# Fitting an antibody to the strands of a SnoaL-like protein

How do you grip a surface where greasy side chains sit among charges and backbone groups that want hydrogen bonds? That is the problem posed by our target, a bacterial SnoaL-like protein. Every structure and binding effect here is a model prediction, and none is an experimental finding.

Here is the target: MIRPFNARMKAPLKPAIRNVYADGDTVIVFFDARGIARDGKPYVNTYAWFLDMRDDRIIRASAFFDSVAFNDFWTRVTPSE

Here is the starting antibody Fv: VH: EVQLVESGGGLVKPGGSLRLSCAASGFDLSDFIVNWVRQAPGKGLEWVGRIYSYLTPEPTDYAAPVKGRFTISRDDSKNTLYLQMNSLKSEDTAVYYCTTLMLIIERLEIYDYWGQGTLVTVSS VL: QSVLTQPPSVSGAPGQRVTISCTGSSSKIGSSRGVYWYQQLPGTAPKLIIYGNKPRPSGVPDRFSASKSGPSASLAITGLQAEDEADYYCQSHDESDGGPWVFGTGTKVTVL

Predicted structure:
Amino acid sequence: MIRPFNARMKAPLKPAIRNVYADGDTVIVFFDARGIARDGKPYVNTYAWFLDMRDDRIIRASAFFDSVAFNDFWTRVTPSE
Amino acid sequence: EVQLVESGGGLVKPGGSLRLSCAASGFDLSDFIVNWVRQAPGKGLEWVGRIYSYLTPEPTDYAAPVKGRFTISRDDSKNTLYLQMNSLKSEDTAVYYCTTLMLIIERLEIYDYWGQGTLVTVSS
Amino acid sequence: QSVLTQPPSVSGAPGQRVTISCTGSSSKIGSSRGVYWYQQLPGTAPKLIIYGNKPRPSGVPDRFSASKSGPSASLAITGLQAEDEADYYCQSHDESDGGPWVFGTGTKVTVL
Repeated sequence: MIRPFNARMKAPLKPAIRNVYADGDTVIVFFDARGIARDGKPYVNTYAWFLDMRDDRIIRASAFFDSVAFNDFWTRVTPSE
Repeated sequence: EVQLVESGGGLVKPGGSLRLSCAASGFDLSDFIVNWVRQAPGKGLEWVGRIYSYLTPEPTDYAAPVKGRFTISRDDSKNTLYLQMNSLKSEDTAVYYCTTLMLIIERLEIYDYWGQGTLVTVSS
Repeated sequence: QSVLTQPPSVSGAPGQRVTISCTGSSSKIGSSRGVYWYQQLPGTAPKLIIYGNKPRPSGVPDRFSASKSGPSASLAITGLQAEDEADYYCQSHDESDGGPWVFGTGTKVTVL
């Protein structure tokens, strides 16, 4: 996901944390992100990363984000070679 | 290359005013939540307040002891926060820090940045 | 008015394990924002070593670990080194977005 995503970017995502939540062994990072796509238009989204912890390590990361904004970006922007 | 630098501290009499600055380099302050934290000499850490990113309708929060006396503002053209302190009391004597929490998406990395602090002394 | 209580000091020899407790009301320690831990070396600004109860920021050694149980949070330092001699603070949040930060009373770690 990172490489195909970065191949569509002119300027990388700049995240800004809204909140960090914790529930048992799950940490949730809630943040806004914006960047500039290769076509010069912005990509803007809001993410929630669910980080499952075990023995002081992240063992799984799951992401929730606006699929409408993502799909528009993903289908509109051609990746670089 | 990310850096926060506080300035504007000094000696002031009770009832006086002082404005602290928190200047950022390497990132745009307006995108981030920034907290002010103070530490009286030889004492522990105490939260003062925060300013939210430009996306938040209610941009600032304050600790009860400073509500109505302190105001946090932002000048985006200078990439600088200000802490305006009015009606200063001796218990406001402290080193004042600004701090923010940063995320590096590519590596799932979170870390903090703090300035070096600026000393405010409120004394007759 | 709740406080987060820490022991004023703990000490250990190099290579040993020390622990620092942080106790308070369940509304502080049980906050959905989690408990944070900071290290403050003499004459410097604090540095975050634990956020959200357990994760370590990049660059923090894995000999620092934290846990939370009931009204208590705990920071452990294993393999204690001279450079670990510092003041340590826990921090919680009041509930909801925009709640105040609440710091613990602080613990001085001494390496013997």

Numbering runs sequentially along each chain. Antibody residues are marked heavy or light; unmarked residues are the target's. Each round modifies the best design so far, the parent sequence.

## Round 1

We begin with heavy L101R/L103I and light P55L/R56H. Heavy Leu101 touches Ile17, and heavy Leu103 meets Pro15, Ile17, Phe31 and Trp49. Light Pro55 rests on Val27 and Met53, while light Arg56 hydrogen-bonds to the Asp56 backbone.

This variant's predicted binding underperforms the parent sequence. No reliable pose emerges, so we can only suspect that arginine suits the greasy Ile17 poorly.

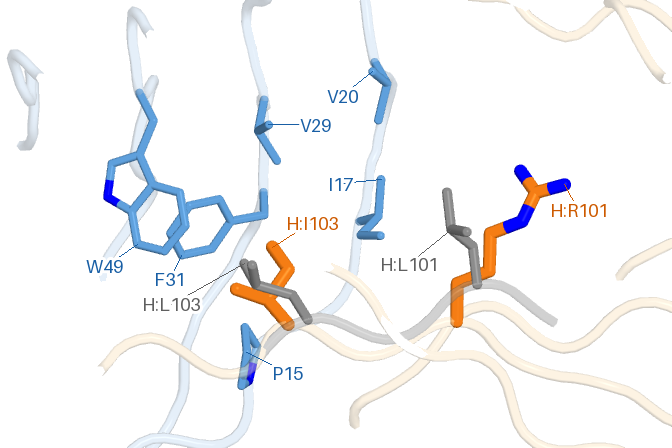
Heavy L101R/L103I near Pro15, Ile17, Phe31 and Trp49, with old side chains gray, new ones orange and target residues blue. Each close-up shows one of several predicted models, with close polar atoms joined by dashes; the discussion ignores those that don't recur across predictions.

## Round 2

Next come heavy I105T and light P55K. Heavy Ile105 contacts Leu13, Pro15, Phe31 and Trp49; light Pro55 covers Val27 and Met53.

Computed for this pair: weaker binding. Threonine loses Leu13 and Phe31, and lysine loses Val27. Both probably bring polarity where hydrocarbon fits better.

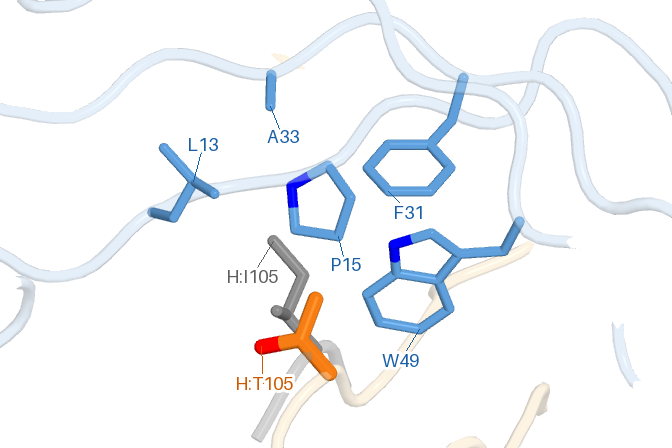
Heavy I105T near Leu13, Pro15, Phe31 and Trp49.

## Round 3

Heavy L103F/I105L changes two residues that share Pro15, Phe31 and Trp49.

The pair is worth a look, because it improves predicted binding, and it becomes the parent sequence. Phenylalanine keeps the old contacts and adds Val29, while leucine retains Leu13 and Trp49. The ring plausibly fills this hydrophobic patch better, though we cannot divide the credit.

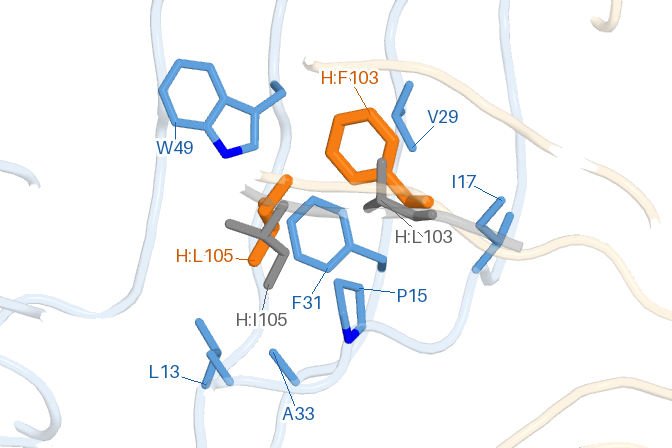
Heavy L103F/I105L among Leu13, Pro15, Val29, Phe31 and Trp49.

## Round 4

Now take heavy D31E/L55Y/F103G and light G34M. Heavy Asp31 pairs with Arg34, heavy Leu55 touches Asp32, heavy Phe103 occupies the hydrophobic patch, and light Gly34 grazes Ala22.

Here the predicted verdict is strongly unfavorable. The pose shifts: glutamate pairs with Lys14, tyrosine spreads toward Val44, and methionine meets Val20 and Tyr21. Glycine, however, scarcely reaches the patch, and the missing ring likely outweighs those gains.

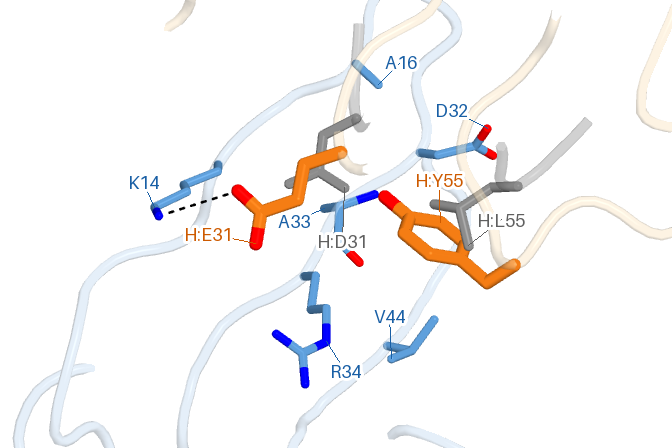
Heavy D31E/L55Y near Lys14, Asp32, Arg34 and Val44.

## Round 5

Consider heavy Y54S/F103Y/L105R with light S32D. Heavy Tyr54 hydrogen-bonds to Arg34, heavy Phe103 and Leu105 share Trp49, and light Ser32 bonds to Ala22, backbone to backbone.

The combination greatly worsens modelled binding and leaves no trustworthy pose. Burying a hydroxyl and a charge in the hydrophobic patch may be to blame.

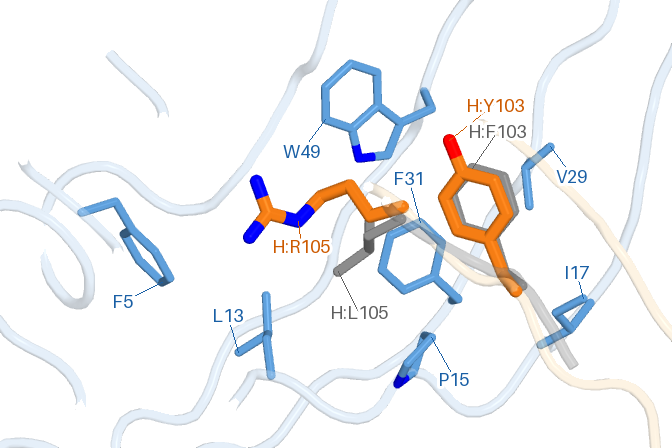
Heavy F103Y/L105R near Leu13, Ile17, Phe31 and Trp49.

## Round 6

We turn to heavy I33R/L55Y and light Y36M/P55G. Heavy Ile33 leans on Arg18 and heavy Leu55 on Asp32. Light Tyr36 brushes Val20, and light Pro55 covers Val27 and Met53.

Predicted affinity after these replacements: reduced. Arginine bonds to the Arg18 backbone, tyrosine stays on Asp32, and methionine meets Val20. Glycine gives up most of proline's packing, one possible cost.

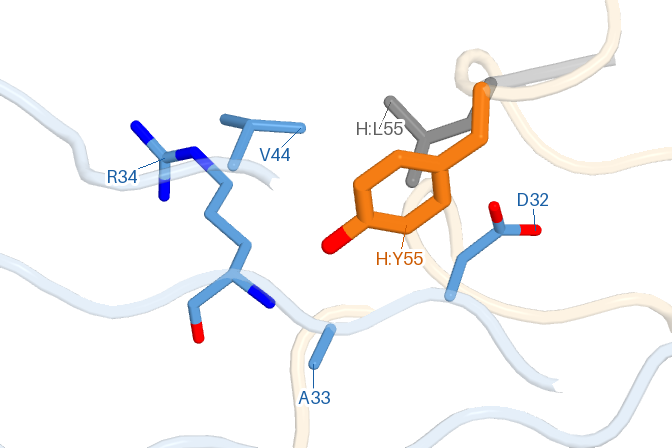
Heavy L55Y beside Asp32, Ala33, Arg34 and Val44.

## Round 7

Heavy F103L/L105V replaces the ring spanning the hydrophobic patch and the leucine touching Leu13 and Trp49.

This variant's computed binding falls far below the parent sequence. Leucine misses Val29 and Trp49; valine reaches Pro15, Phe31 and Trp49 but loses Leu13. Both are still greasy, which suggests that size matters too.

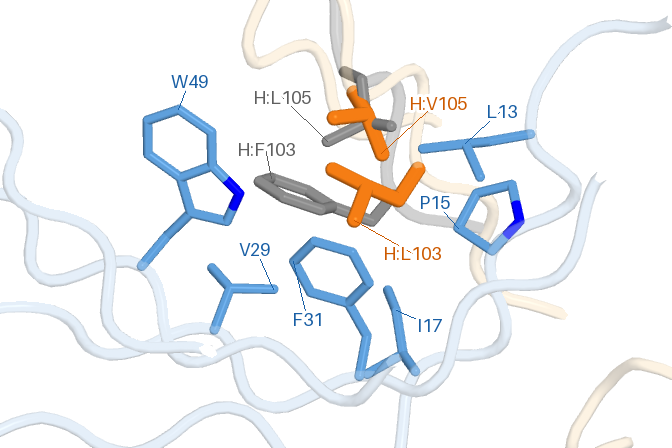
Heavy F103L/L105V near Leu13, Val29, Phe31 and Trp49.

## Round 8

Next are heavy D31Y/F32L/Y54W and light R56H. Heavy Asp31 and Tyr54 engage Arg34, heavy Phe32 lies on Pro15 and Ala16, and light Arg56 forms a salt bridge with Asp56.

Computed for this set: much weaker binding. Without a dependable pose the cause is uncertain, though removing charge partners for Arg34 and Asp56 could contribute.

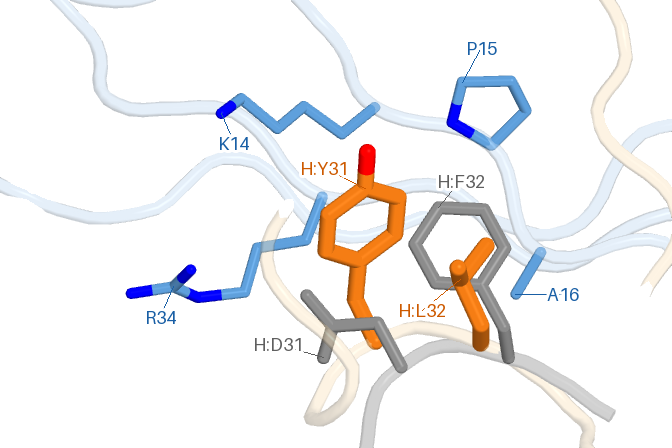
Heavy D31Y/F32L near Lys14, Pro15, Ala16 and Arg34.

## Round 9

Now for heavy F32V/I33Q/F103W/L105E. The old side chains touch, respectively, Pro15 and Ala16, Arg18, the hydrophobic patch, and Leu13 and Trp49.

These replacements deserve a look, because they impair predicted binding. Tryptophan covers the patch and adds Leu51, but the other newcomers hardly touch the target. Their lost packing, with a charge beside Leu13, may mask whatever the larger ring offers.

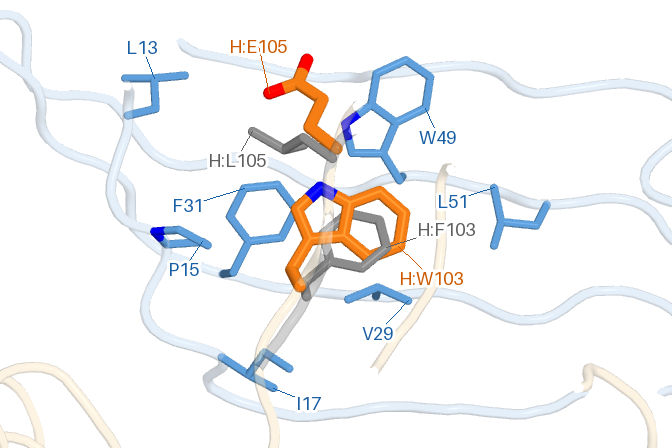
Heavy F103W/L105E near Leu13, Phe31, Trp49 and Leu51.

## Round 10

Take heavy L29V/F32Q and light S32L/H93R. Heavy Phe32 lies on Pro15 and Ala16, and light Ser32 bonds to the Ala22 backbone. Heavy Leu29 and light His93 have no lasting target contact.

Looking at this set, the predicted verdict is favorable, and we carry it forward. Glutamine hydrogen-bonds to the Pro15 backbone, while arginine bonds to the Arg18 backbone and rests against Asn19. Valine and leucine make no stable contact, but light Arg33 takes over the Ala22 bond. Satisfying the target's backbone plausibly explains the gain.

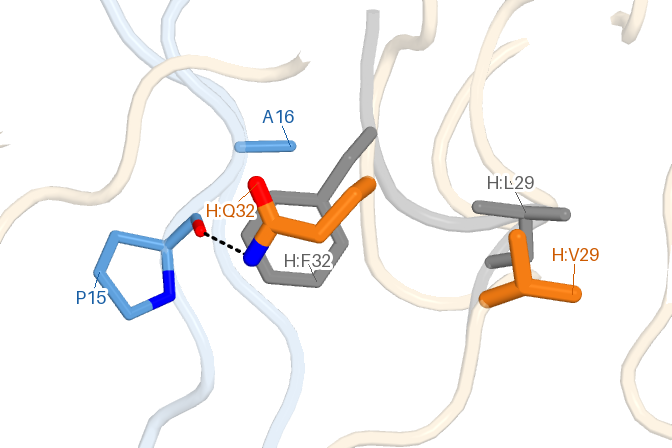
Heavy L29V/F32Q with Pro15 and Ala16.

## Round 11

Consider heavy L55V/L101G/L108F with light Y36N. These heavy leucines touch, respectively, Arg34, Ile17, and Trp49 and Ile58. Light Tyr36 hydrogen-bonds to Asn19 and the Val20 backbone.

Together the replacements sharply worsen modelled binding. Phenylalanine adds Leu51, but the smaller residues all lose contact, and heavy Phe103 and Leu105 leave Trp49. The interface probably loses more than it gains.

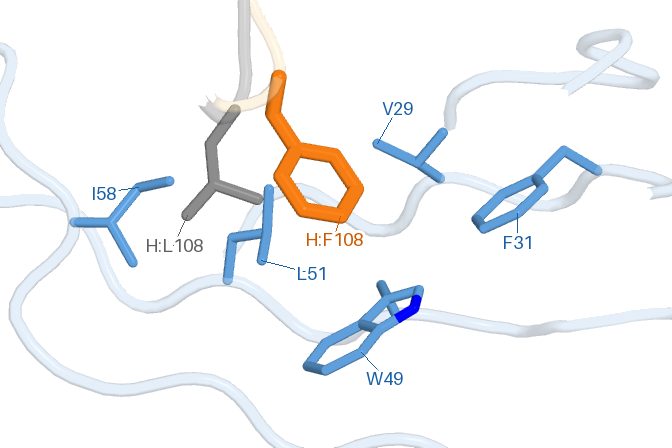
Heavy L108F near Trp49, Leu51 and Ile58.

## Round 12

We move to light Y36L/G52V/P55D/D97E. Light Tyr36 bonds to Asn19 and Val20, light Gly52 skims Val20 through Ala22, light Pro55 touches Val27, and light Asp97 pairs with Arg18.

Expected affinity after these replacements: greatly reduced. Valine packs more closely and glutamate keeps the salt bridge, but leucine loses tyrosine's hydrogen bonds, and aspartate lies against Met53. Those lost bonds and a charge on a nonpolar surface are likely costs.

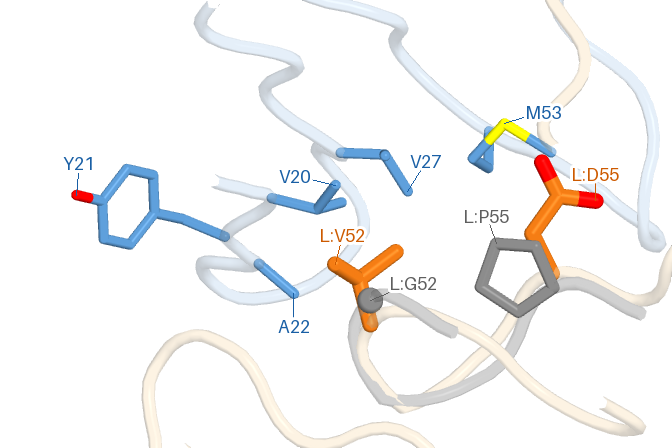
Light G52V/P55D near Val20, Ala22, Val27 and Met53.

## Round 13

In light R33N/P55F, the outgoing arginine shares a backbone hydrogen bond with Ala22, and the proline touches Val27.

The variant's predicted binding trails the parent sequence. Asparagine bonds to Asn19, and phenylalanine reaches Asp25, Val27 and Met53, while light Tyr36 and Asn53 lose packing. The contacts give no clear explanation; perhaps proline's rigidity matters.

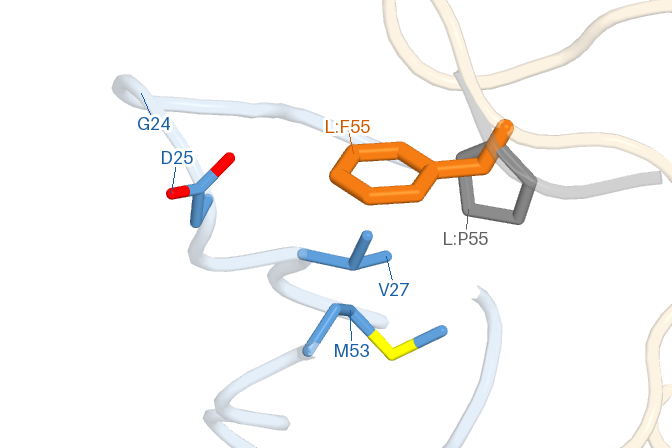
Light P55F near Asp25, Val27 and Met53.

## Round 14

Now we have heavy I33V/T56N and light R33N/G34A. Heavy Ile33 leans on Arg18, and heavy Thr56 grazes Arg18 and Asp32. Light Arg33 bonds to Ala22, and light Gly34 skims Val20 through Ala22.

Computed for this set: tighter binding, giving a new parent sequence. The heavy replacements touch little. Light Asn33 bonds to Asn19, and light Ala34 nestles against Val20 and Tyr21, with a backbone hydrogen bond to Val20. That snug fit may drive the gain. Since light R33N appears in both rounds, P55F looks the likelier liability in round 13.

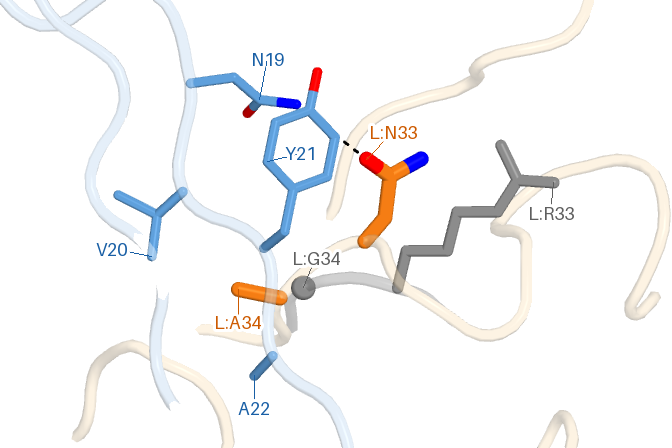
Light R33N/G34A along Asn19, Val20, Tyr21 and Ala22.

## Round 15

Next come heavy F103Y/I110T and light A34N/G52E. Heavy Phe103 and Ile110 share Ile17 and Val29, light Ala34 fits against Val20 and Tyr21, and light Gly52 skims Val20, Ala22 and Val27.

The set merits a look, because it severely impairs predicted binding. No credible pose remains. Every replacement adds polarity beside hydrophobic residues, a plausible shared cause.

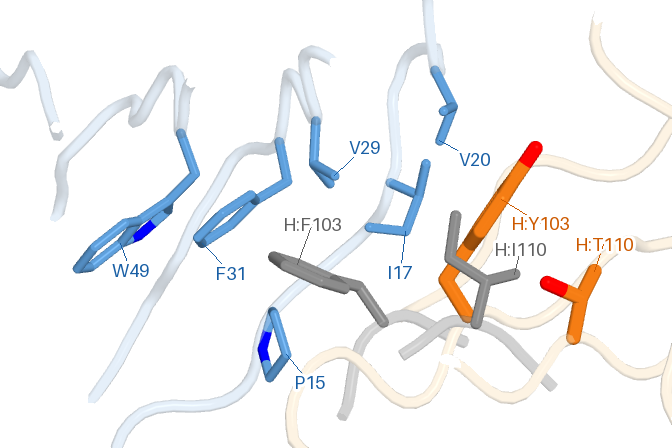
Heavy F103Y/I110T near Ile17, Val29, Phe31 and Trp49.

## Round 16

Take heavy I110T with light E95D. Heavy Ile110 contacts Ile17 and Val29, whereas light Glu95 has no persistent partner on the target.

The computed verdict is unfavorable. Neither new residue holds a contact, so the loss of isoleucine's packing is the likelier cause.

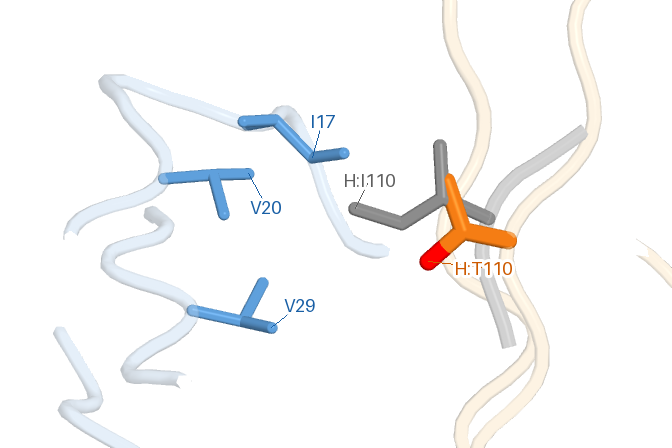
Heavy I110T near Ile17, Val20 and Val29.

## What this target wants

The best design comes from round 14 and accumulates heavy L29V/F32Q/I33V/T56N/L103F/I105L and light S32L/R33N/G34A/H93R. Its interface is confidently modelled, and its predicted binding is far better than the start's.

Here is its sequence: VH: EVQLVESGGGLVKPGGSLRLSCAASGFDVSDQVVNWVRQAPGKGLEWVGRIYSYLNPEPTDYAAPVKGRFTISRDDSKNTLYLQMNSLKSEDTAVYYCTTLMFILERLEIYDYWGQGTLVTVSS VL: QSVLTQPPSVSGAPGQRVTISCTGSSSKIGSLNAVYWYQQLPGTAPKLIIYGNKPRPSGVPDRFSASKSGPSASLAITGLQAEDEADYYCQSRDESDGGPWVFGTGTKVTVL

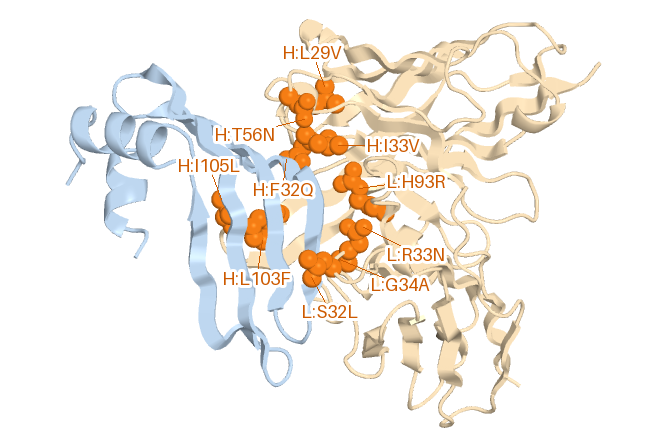
The final complex, with the target pale blue, the antibody pale orange and side chains differing from the start as orange spheres.

Most replacements travel together, so individual preferences remain inferences. The predictions favor a hydrophobic heavy CDR3: phenylalanine at heavy 103 across Pro15, Ile17, Val29, Phe31 and Trp49, supported by heavy Leu105, Leu108 and Ile110.

Alongside, they favor hydrogen bonds to the backbone, from heavy Gln32 to Pro15, light Arg93 to Arg18, light Ala34 to Val20 and light Leu32 to Ala22. Light Asn33 bonds to Asn19, and heavy Tyr54 to Arg34. Complementary charges complete the interface: heavy Asp31 with Lys14, light Lys54 with Asp25, and light Arg56 with Asp56.

The predictions argue against shrinking the hydrophobic anchors or making them polar, and against replacing light Tyr36 or Pro55, since every design that does so is computed to bind more weakly than its parent sequence.